# Designing a nanobody against a WhiB family regulator

The target is a WhiB family transcriptional regulator from Micrococcales.

Target sequence: MSPAPAALGVPDHARNAWQQLHSQILTTGPTPCTGADRDDWTGTPAQQGRAARACFDCRALKQCALYAVTAPEPEGVWGGMTPAERQRWAGAA

Starting nanobody, numbered sequentially along the chain: EVQLLESGGGEVQPGGSLRLSCAASGFTSGVPWMSWYRQAPGKQREWVSVITFSGNTHYAESVKGRFTISRDNAKNTLYLQMSSLRAEDTAVYYCTSARISINSDDDYTEYWGQGTLVTVKP

In silico complex, binder last:
């Protein structure tokens, strides 16, 4: 998850989902993906597995998953899903 | 309408095993994962395990190695095989899922079952 305060690079069709995510982070505070293990979210498959597990403890899980499939985000773990998982889900939807 | 119905809870001795089931109905598409949560008396609800759409599984550290999540896609049924049960596993267990729709005002919906009680006797 990459919770930049500005909406730079957010497509117009994903703006509402981004705003919901941003608002949730402001309400609940720091997320696992901004902490000491942040490199796991964009790292090797093993690192991304650990990151995905950590996302399921995150209070912004819902908003993060919604944003990542809506944009969509091409890289990194978002909302407990790797890029490959998001692609498989989107193709089946 | 989406419905989730848990079963398989009950009383068991320490070290024992139980298998929880969650029958899911009303799903058509848009489900990225299904999960188990649990809530012990007087404690906050905690995540236990998840199986993603692609079949990847993740576990809370407290249950890793003892619990196994699985899914039968043909039956739309989620399972939690619990073994080596301990007193701290006593809780109401909830089956949960999510639906994501990109093209509607209800973009993300959570579904929860009513729960099934697991009691591990001292």
């Amino acid at each position: 998850m990459s919770p930049a305060p500005a909406a730079l690079g957010v497509p117009d069709h994903a703006r509402n989902a981004w705003q919901q995510l941003h608002s949730q982070i402001l309400t609940t505070g720091p997320t696992p993906c901004t902490g000491a293990d942040r490199d796991d979210w964009t790292g090797t498959p093993a690192q991304q597995g650990r990151a995905a597990r950590a996302c399921f403890d995150c209070r912004a899980l819902k908003q993060c998953a919604l944003y990542a499939v809506t944009a969509p985000e091409p890289e990194g773990v978002w909302g407990g899903m790797t890029p490959a998982e998001r692609q498989r889900w989107a193709g089946a939807a | 309408e989406v419905q989730l119905l848990e079963s398989g809870g009950g009383e068991v001795q320490p070290g024992g095993s139980l298998r929880l089931s969650c029958a899911a109905s009303g799903f058509t598409s848009g489900v990225p994962w299904m999960s188990w949560y649990r809530q012990a008396p007087g404690k906050q609800r905690e995540w236990v395990s998840v199986i993603t759409f692609s079949g990847n599984t993740h576990y809370a550290e407290s249950v890793k190695g003892r619990f196994t999540i699985s899914r039968d896609n043909a039956k739309n049924t989620l399972y939690l095989q619990m073994s080596s049960l301990r007193a701290e596993d006593t809780a109401v267990y909830y089956c949960t899922s999510a639906r994501i729709s990109i093209n509607s005002d209800d973009d993300y919906t959570e579904y929860w079952g009513q729960g099934t009680l697991v009691t591990v006797k001292p």

All structures and binding changes here come from computer predictions of each variant's interface, and none is measured.

## 1. T52D, Y59R and Y108L

With the starting nanobody as the baseline, what do the swaps T52D, Y59R and Y108L do together?

Result: Computed binding drops sharply. In the baseline, binder T52 in CDR2 hydrogen-bonds to target E85, Y59 grazes target R53, and Y108 in CDR3 rests against target K62. The variant cannot be placed reliably on the target. Aspartate near E85 could cause repulsion, but no swap can be singled out.

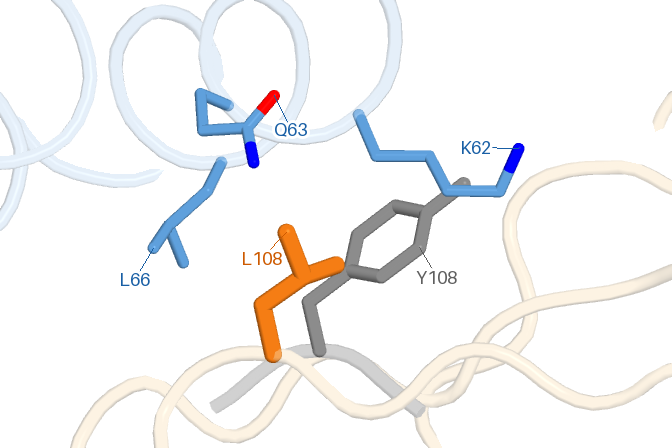
Y108L near target K62, Q63 and L66, with the old side chain gray, the new one orange and target residues blue. In every panel, a dashed line is a polar contact in that particular model; the description keeps to bonds found in a majority of the models.

## 2. G30M, F53V and N56Q

How does the nanobody respond to G30M in CDR1, with F53V and N56Q in CDR2?

Result: Predicted binding is about the same, and the baseline stays. Binder F53 lies against target R88, W89 and A92, whereas valine meets E85 instead. Glutamine loses the hydrogen bond from binder N56 to target E85, and binder E61 loses its salt bridge to target R53. Binder G30 only brushes target W89, while methionine reaches target A92, perhaps offsetting these losses.

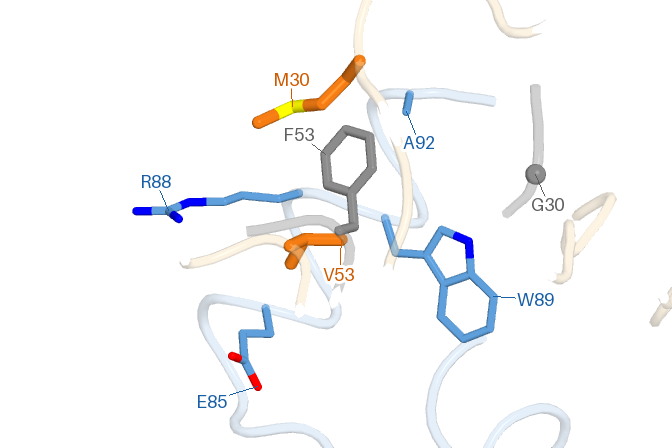
F53V and G30M beside target E85, R88, W89 and A92.

## 3. G30W, W33M and N56K

What follows from combining G30W, W33M and N56K?

Result: The trio is predicted to weaken binding greatly. It replaces binder G30 near target W89, the W33 ring that lies against target F56, L61 and A65, and the N56 amide that bonds to target E85. No dependable complex emerges to show which change matters.

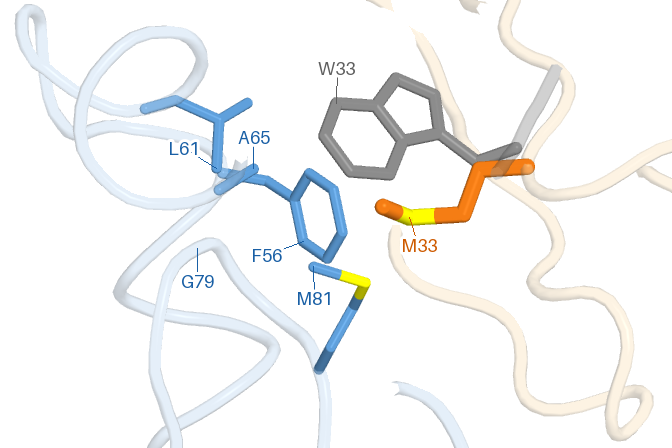
W33M among target F56, L61, A65 and M81.

## 4. V50M, Y59Q and Y108D

Where do V50M, Y59Q and Y108D take computed binding?

Result: It goes far down. In the baseline, binder V50 contacts target F56, Y59 skims target R53, and Y108 leans on target K62. The variant's position is uncertain, so the lengthened side chain cannot be judged apart from the lost rings.

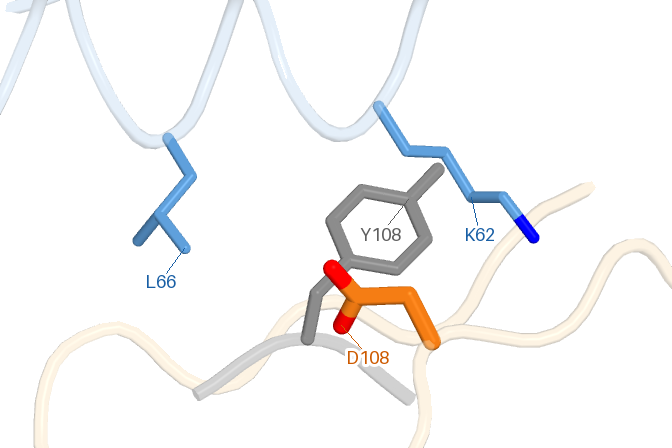
Y108D next to target K62 and L66.

## 5. W33I

What happens with W33I alone, in CDR1?

Result: This swap is predicted to weaken binding severely. Binder W33 spans target F56, L61 and A65, and with isoleucine there is no trustworthy arrangement of the pair. Both residues are hydrophobic, which suggests that this patch needs the breadth of tryptophan's ring system. That also fits variant 3, which carries methionine here.

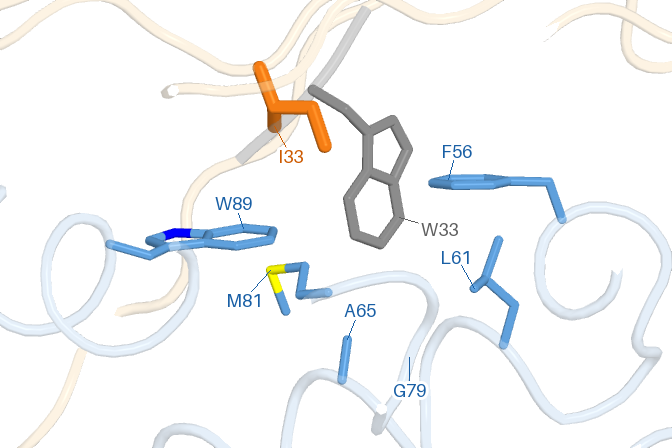
W33I with target F56, L61, A65, M81 and W89.

## 6. D106P

How does D106P in CDR3 compare with the baseline?

Result: Computed binding goes up, and this variant becomes the baseline. Binder D106 has no lasting contact with the target, whereas proline sits against target T70. Proline also removes a charge and restricts the backbone, so the gain may come from the added contact, a steadier loop or both.

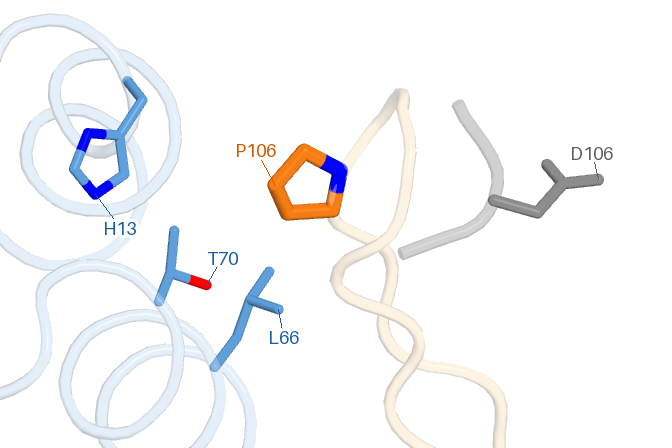
D106P near target H13, L66 and T70, with the old binder laid onto the new pose.

## 7. S54Y

With P106 in place, what does S54Y in CDR2 do?

Result: It is predicted to weaken binding. Binder S54 hydrogen-bonds to target E85, while tyrosine lies along target E85 and R88 without that bond. Tyrosine holds its hydroxyl much farther from the backbone, and a short polar side chain seems better suited to this charged surface.

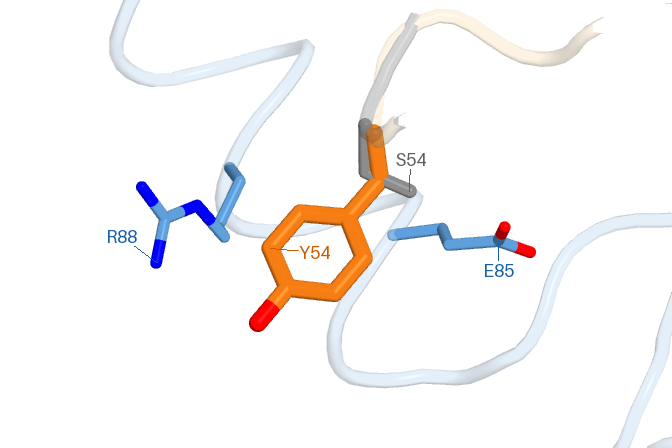
S54Y beside target E85 and R88.

## 8. G30L, H58F and I102E

What is the joint effect of G30L, H58F and I102E, one in each CDR?

Result: Computed binding goes down. Binder L30 gains a backbone hydrogen bond to target W89 and touches A92, while F58 keeps histidine's contacts with target A52, R53 and F56. Glutamate, however, gives up the hold of binder I102 on target V69 and W89. Elsewhere, binder Y108 gains target Q63 and W33 loses target M81. A charge facing a nonpolar patch is a plausible cause, though it is not isolated.

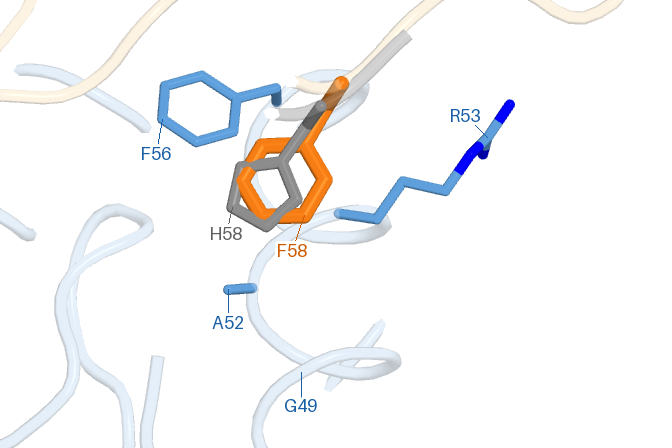
H58F with target G49, A52, R53 and F56.

## 9. S54I, I102Y and P106R

How does a variant with S54I, I102Y and P106R fare?

Result: Predicted binding is much weaker. The swaps remove the binder hydroxyl bonded to target E85, put a large ring where isoleucine meets target V69 and W89, and replace the proline at target T70. Any could contribute, and the modelled complex is too uncertain to separate them.

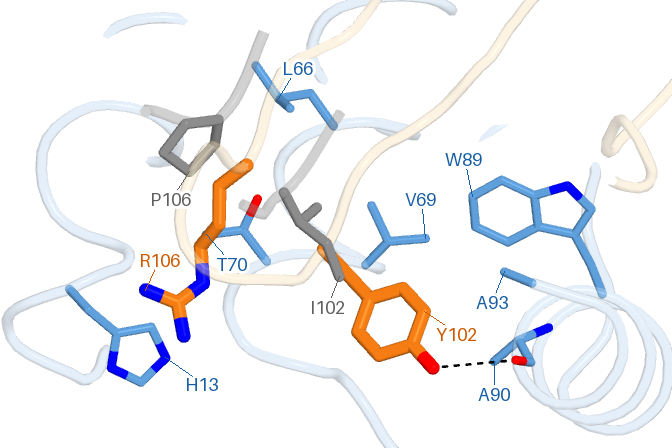
I102Y and P106R near target L66, V69, T70 and W89.

## 10. I100H, P106Y and D107W

What comes of changing CDR3 with I100H, P106Y and D107W?

Result: A large fall in computed binding follows. Binder I100 nestles among target A65, L66, V69 and W89, with P106 at target T70 and D107 just reaching target L66. The new contacts cannot be read reliably. Polar histidine may suit that hydrophobic patch poorly, but the added bulk and lost proline could also be responsible.

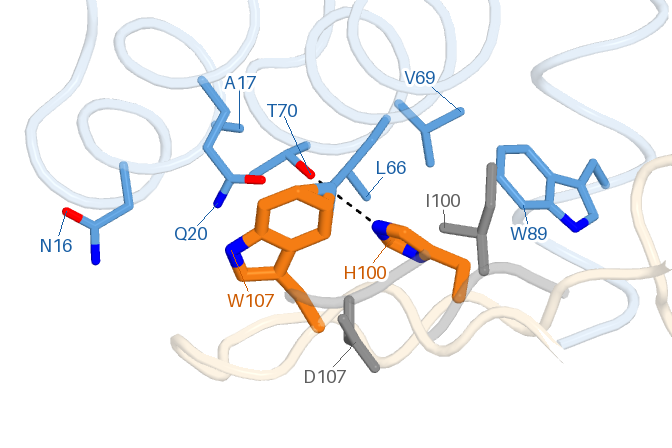
I100H and D107W with target Q20, L66, V69, T70 and W89.

## 11. N56D

Does N56D in CDR2 change computed binding?

Result: Yes, it goes down. The amide of binder N56 hydrogen-bonds to target E85, whereas aspartate sets a negative charge beside that glutamate. Since the two side chains are similar in size, repulsion is the likely explanation. Variant 2, with neutral glutamine among its swaps, loses the same bond at no net cost.

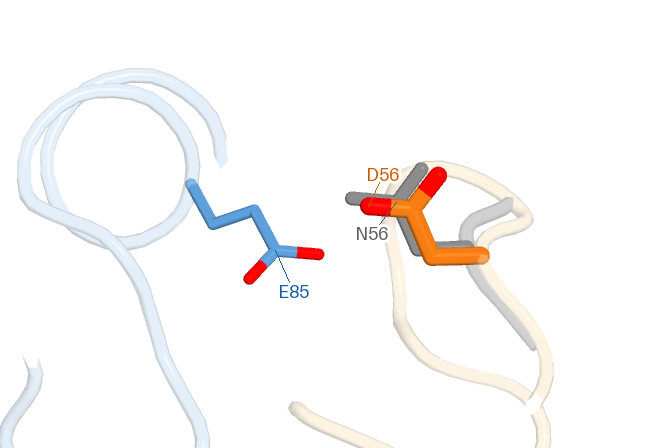
N56D next to target E85.

## 12. Y108K

What does Y108K in CDR3 do?

Result: Lysine is predicted to weaken binding greatly. Binder Y108 rests on target K62, and after the swap the nanobody has no well-defined placement. An aromatic ring can lie along a lysine's hydrocarbon stem, so losing that surface probably matters, with like charges possibly adding to the cost.

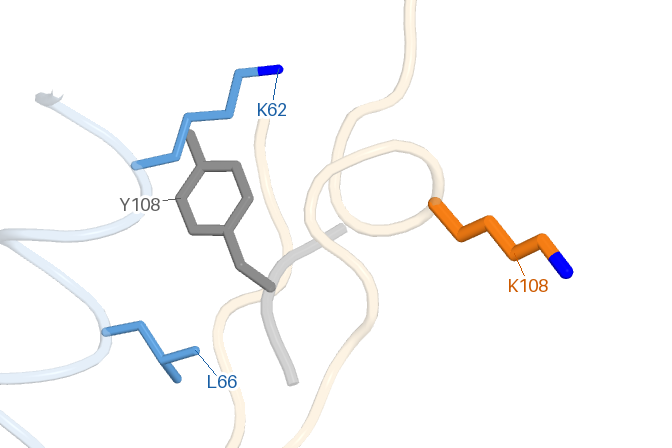
Y108K near target K62 and L66, with the variant laid onto the earlier design's pose.

## 13. E110Y

How does E110Y, near the end of CDR3, affect the design?

Result: Computed binding falls steeply. In this baseline, binder E110 forms a salt bridge with target K62, which neutral tyrosine cannot make. The lost charge pairing is a reasonable explanation, although the variant yields no reliable structure to check it against.

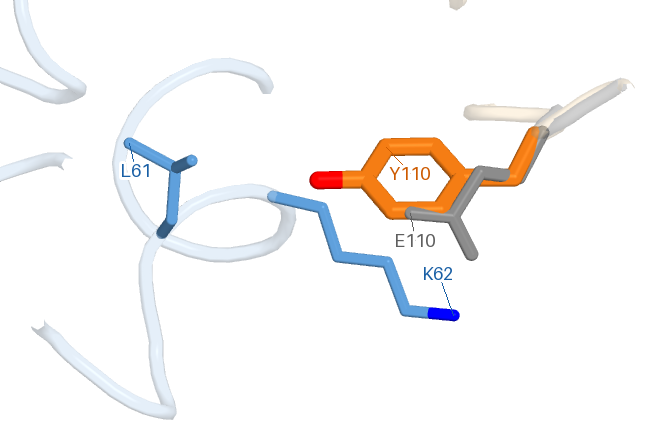
E110Y beside target L61 and K62.

## 14. P106E

Which way, if either, does P106E move predicted binding?

Result: It moves down. Binder E106 gives up proline's contact with target T70, hydrogen-bonds to target N16 and Q20, and touches L66. Binder G30 gains a backbone bond to target W89, I102 reaches target A90, and S54 shifts its bond from target E85 to R88. These contacts do not readily explain the decline; proline's restraint on the loop may matter more.

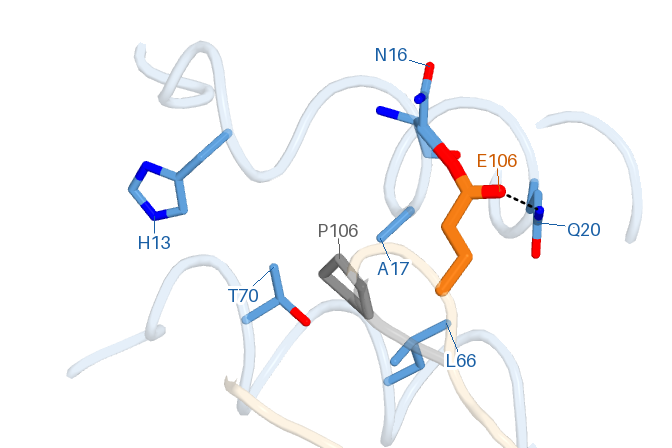
P106E among target N16, Q20, L66 and T70.

## 15. Y108D

What does Y108D do on its own?

Result: It is predicted to weaken binding by a wide margin. Despite its opposite charge, aspartate hardly reaches target K62, on which tyrosine rests. Binder W33, I100 and P106 lose target M81, V69 and T70 respectively, although binder G30 gains a backbone bond to target W89 and P32 meets target M81. With either charge faring poorly at position 108, the ring appears to be what counts.

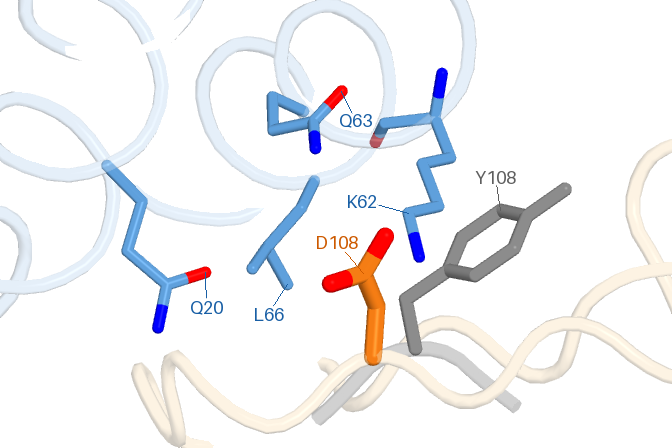
Y108D with target Q20, K62, Q63 and L66.

## 16. V50M

What is the effect of V50M alone, in CDR2?

Result: Computed binding is far lower. Binder V50 sits against target F56, as do binder W33, W47 and H58. Methionine's longer chain may crowd this cluster, but the variant's placement is too doubtful to confirm a clash.

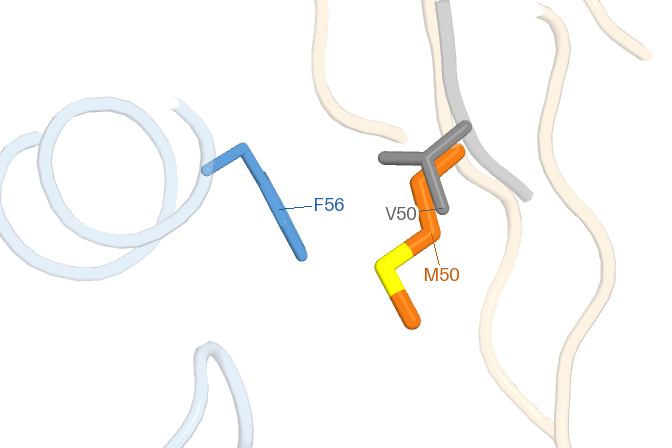
V50M beside target F56.

## 17. V31I, P32L and H58Y

How do V31I and P32L in CDR1 perform together with H58Y in CDR2?

Result: They are predicted to strengthen binding greatly, and all three enter the baseline. Binder V31 only skims target W89, whereas I31 makes a backbone hydrogen bond to it, as G30 now does. Binder L32 keeps proline's contact with target W89 and adds M81. Binder Y58 meets target A52, R53 and F56 just as histidine does, and S54 loses its bond to target E85. Replacing proline may let CDR1 settle around W89, and tyrosine may cover its patch better, but the credit cannot be divided.

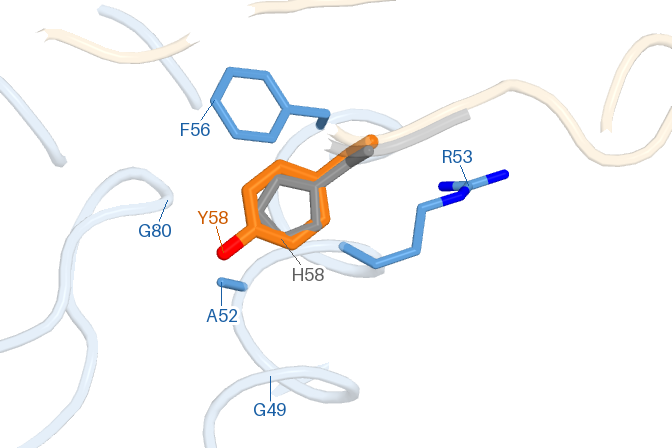
H58Y with target G49, A52, R53 and F56.

## 18. Y58E

Starting from this baseline, what does Y58E do?

Result: Computed binding goes down sharply. Binder Y58 covers target A52, R53 and F56, while glutamate retains only R53. An opposite charge near that arginine apparently cannot replace a ring, since histidine, phenylalanine and tyrosine all reach the wider patch.

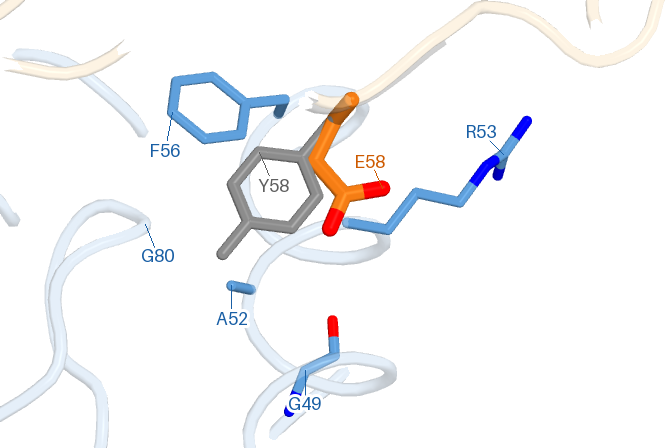
Y58E near target G49, A52, R53 and F56.

## What this target wants from a binder

The best design is variant 17, which carries V31I, P32L, H58Y and D106P. It is predicted to bind far more strongly than the starting nanobody, through a confidently modelled interface.

Final sequence: EVQLLESGGGEVQPGGSLRLSCAASGFTSGILWMSWYRQAPGKQREWVSVITFSGNTYYAESVKGRFTISRDNAKNTLYLQMSSLRAEDTAVYYCTSARISINSDPDYTEYWGQGTLVTVKP

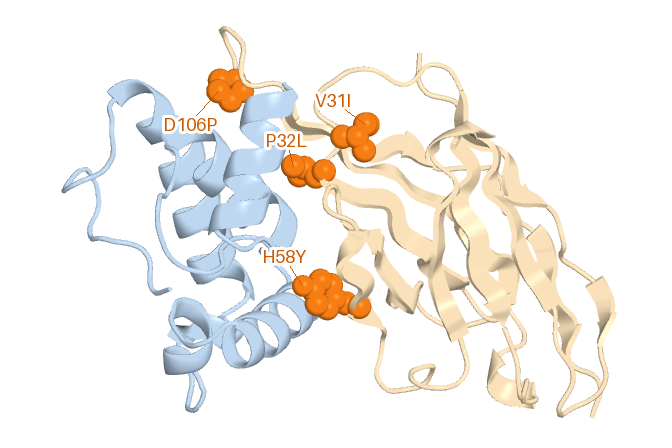
The whole final complex, with the target pale blue, the binder pale orange and side chains that differ from the start as orange spheres.

The predictions favor close-fitting nonpolar contact around target F56 and W89. At F56, they favor a broad tryptophan at binder position 33, a compact valine at 50 and a ring at 58, supported by framework W47. Target W89 is met by binder L32, F53, I100 and I102, and by backbone hydrogen bonds from binder positions 30 and 31. These positions are only swapped in combinations, so their individual preferences are less certain.

Near target E85 and R88, the predictions favor small, neutral hydrogen-bonding residues: binder T52, S54 and N56. In CDR3, they favor proline at 106 against target T70 and tyrosine at 108 against target K62. They also favor keeping binder E110, although its salt bridge is not among the final design's contacts.

The changes to avoid, by these predictions, are shrinking binder W33, lengthening V50, enlarging S54, placing an acid beside target E85, and trading the binder's rings at 58, 106 or 108 for charged side chains.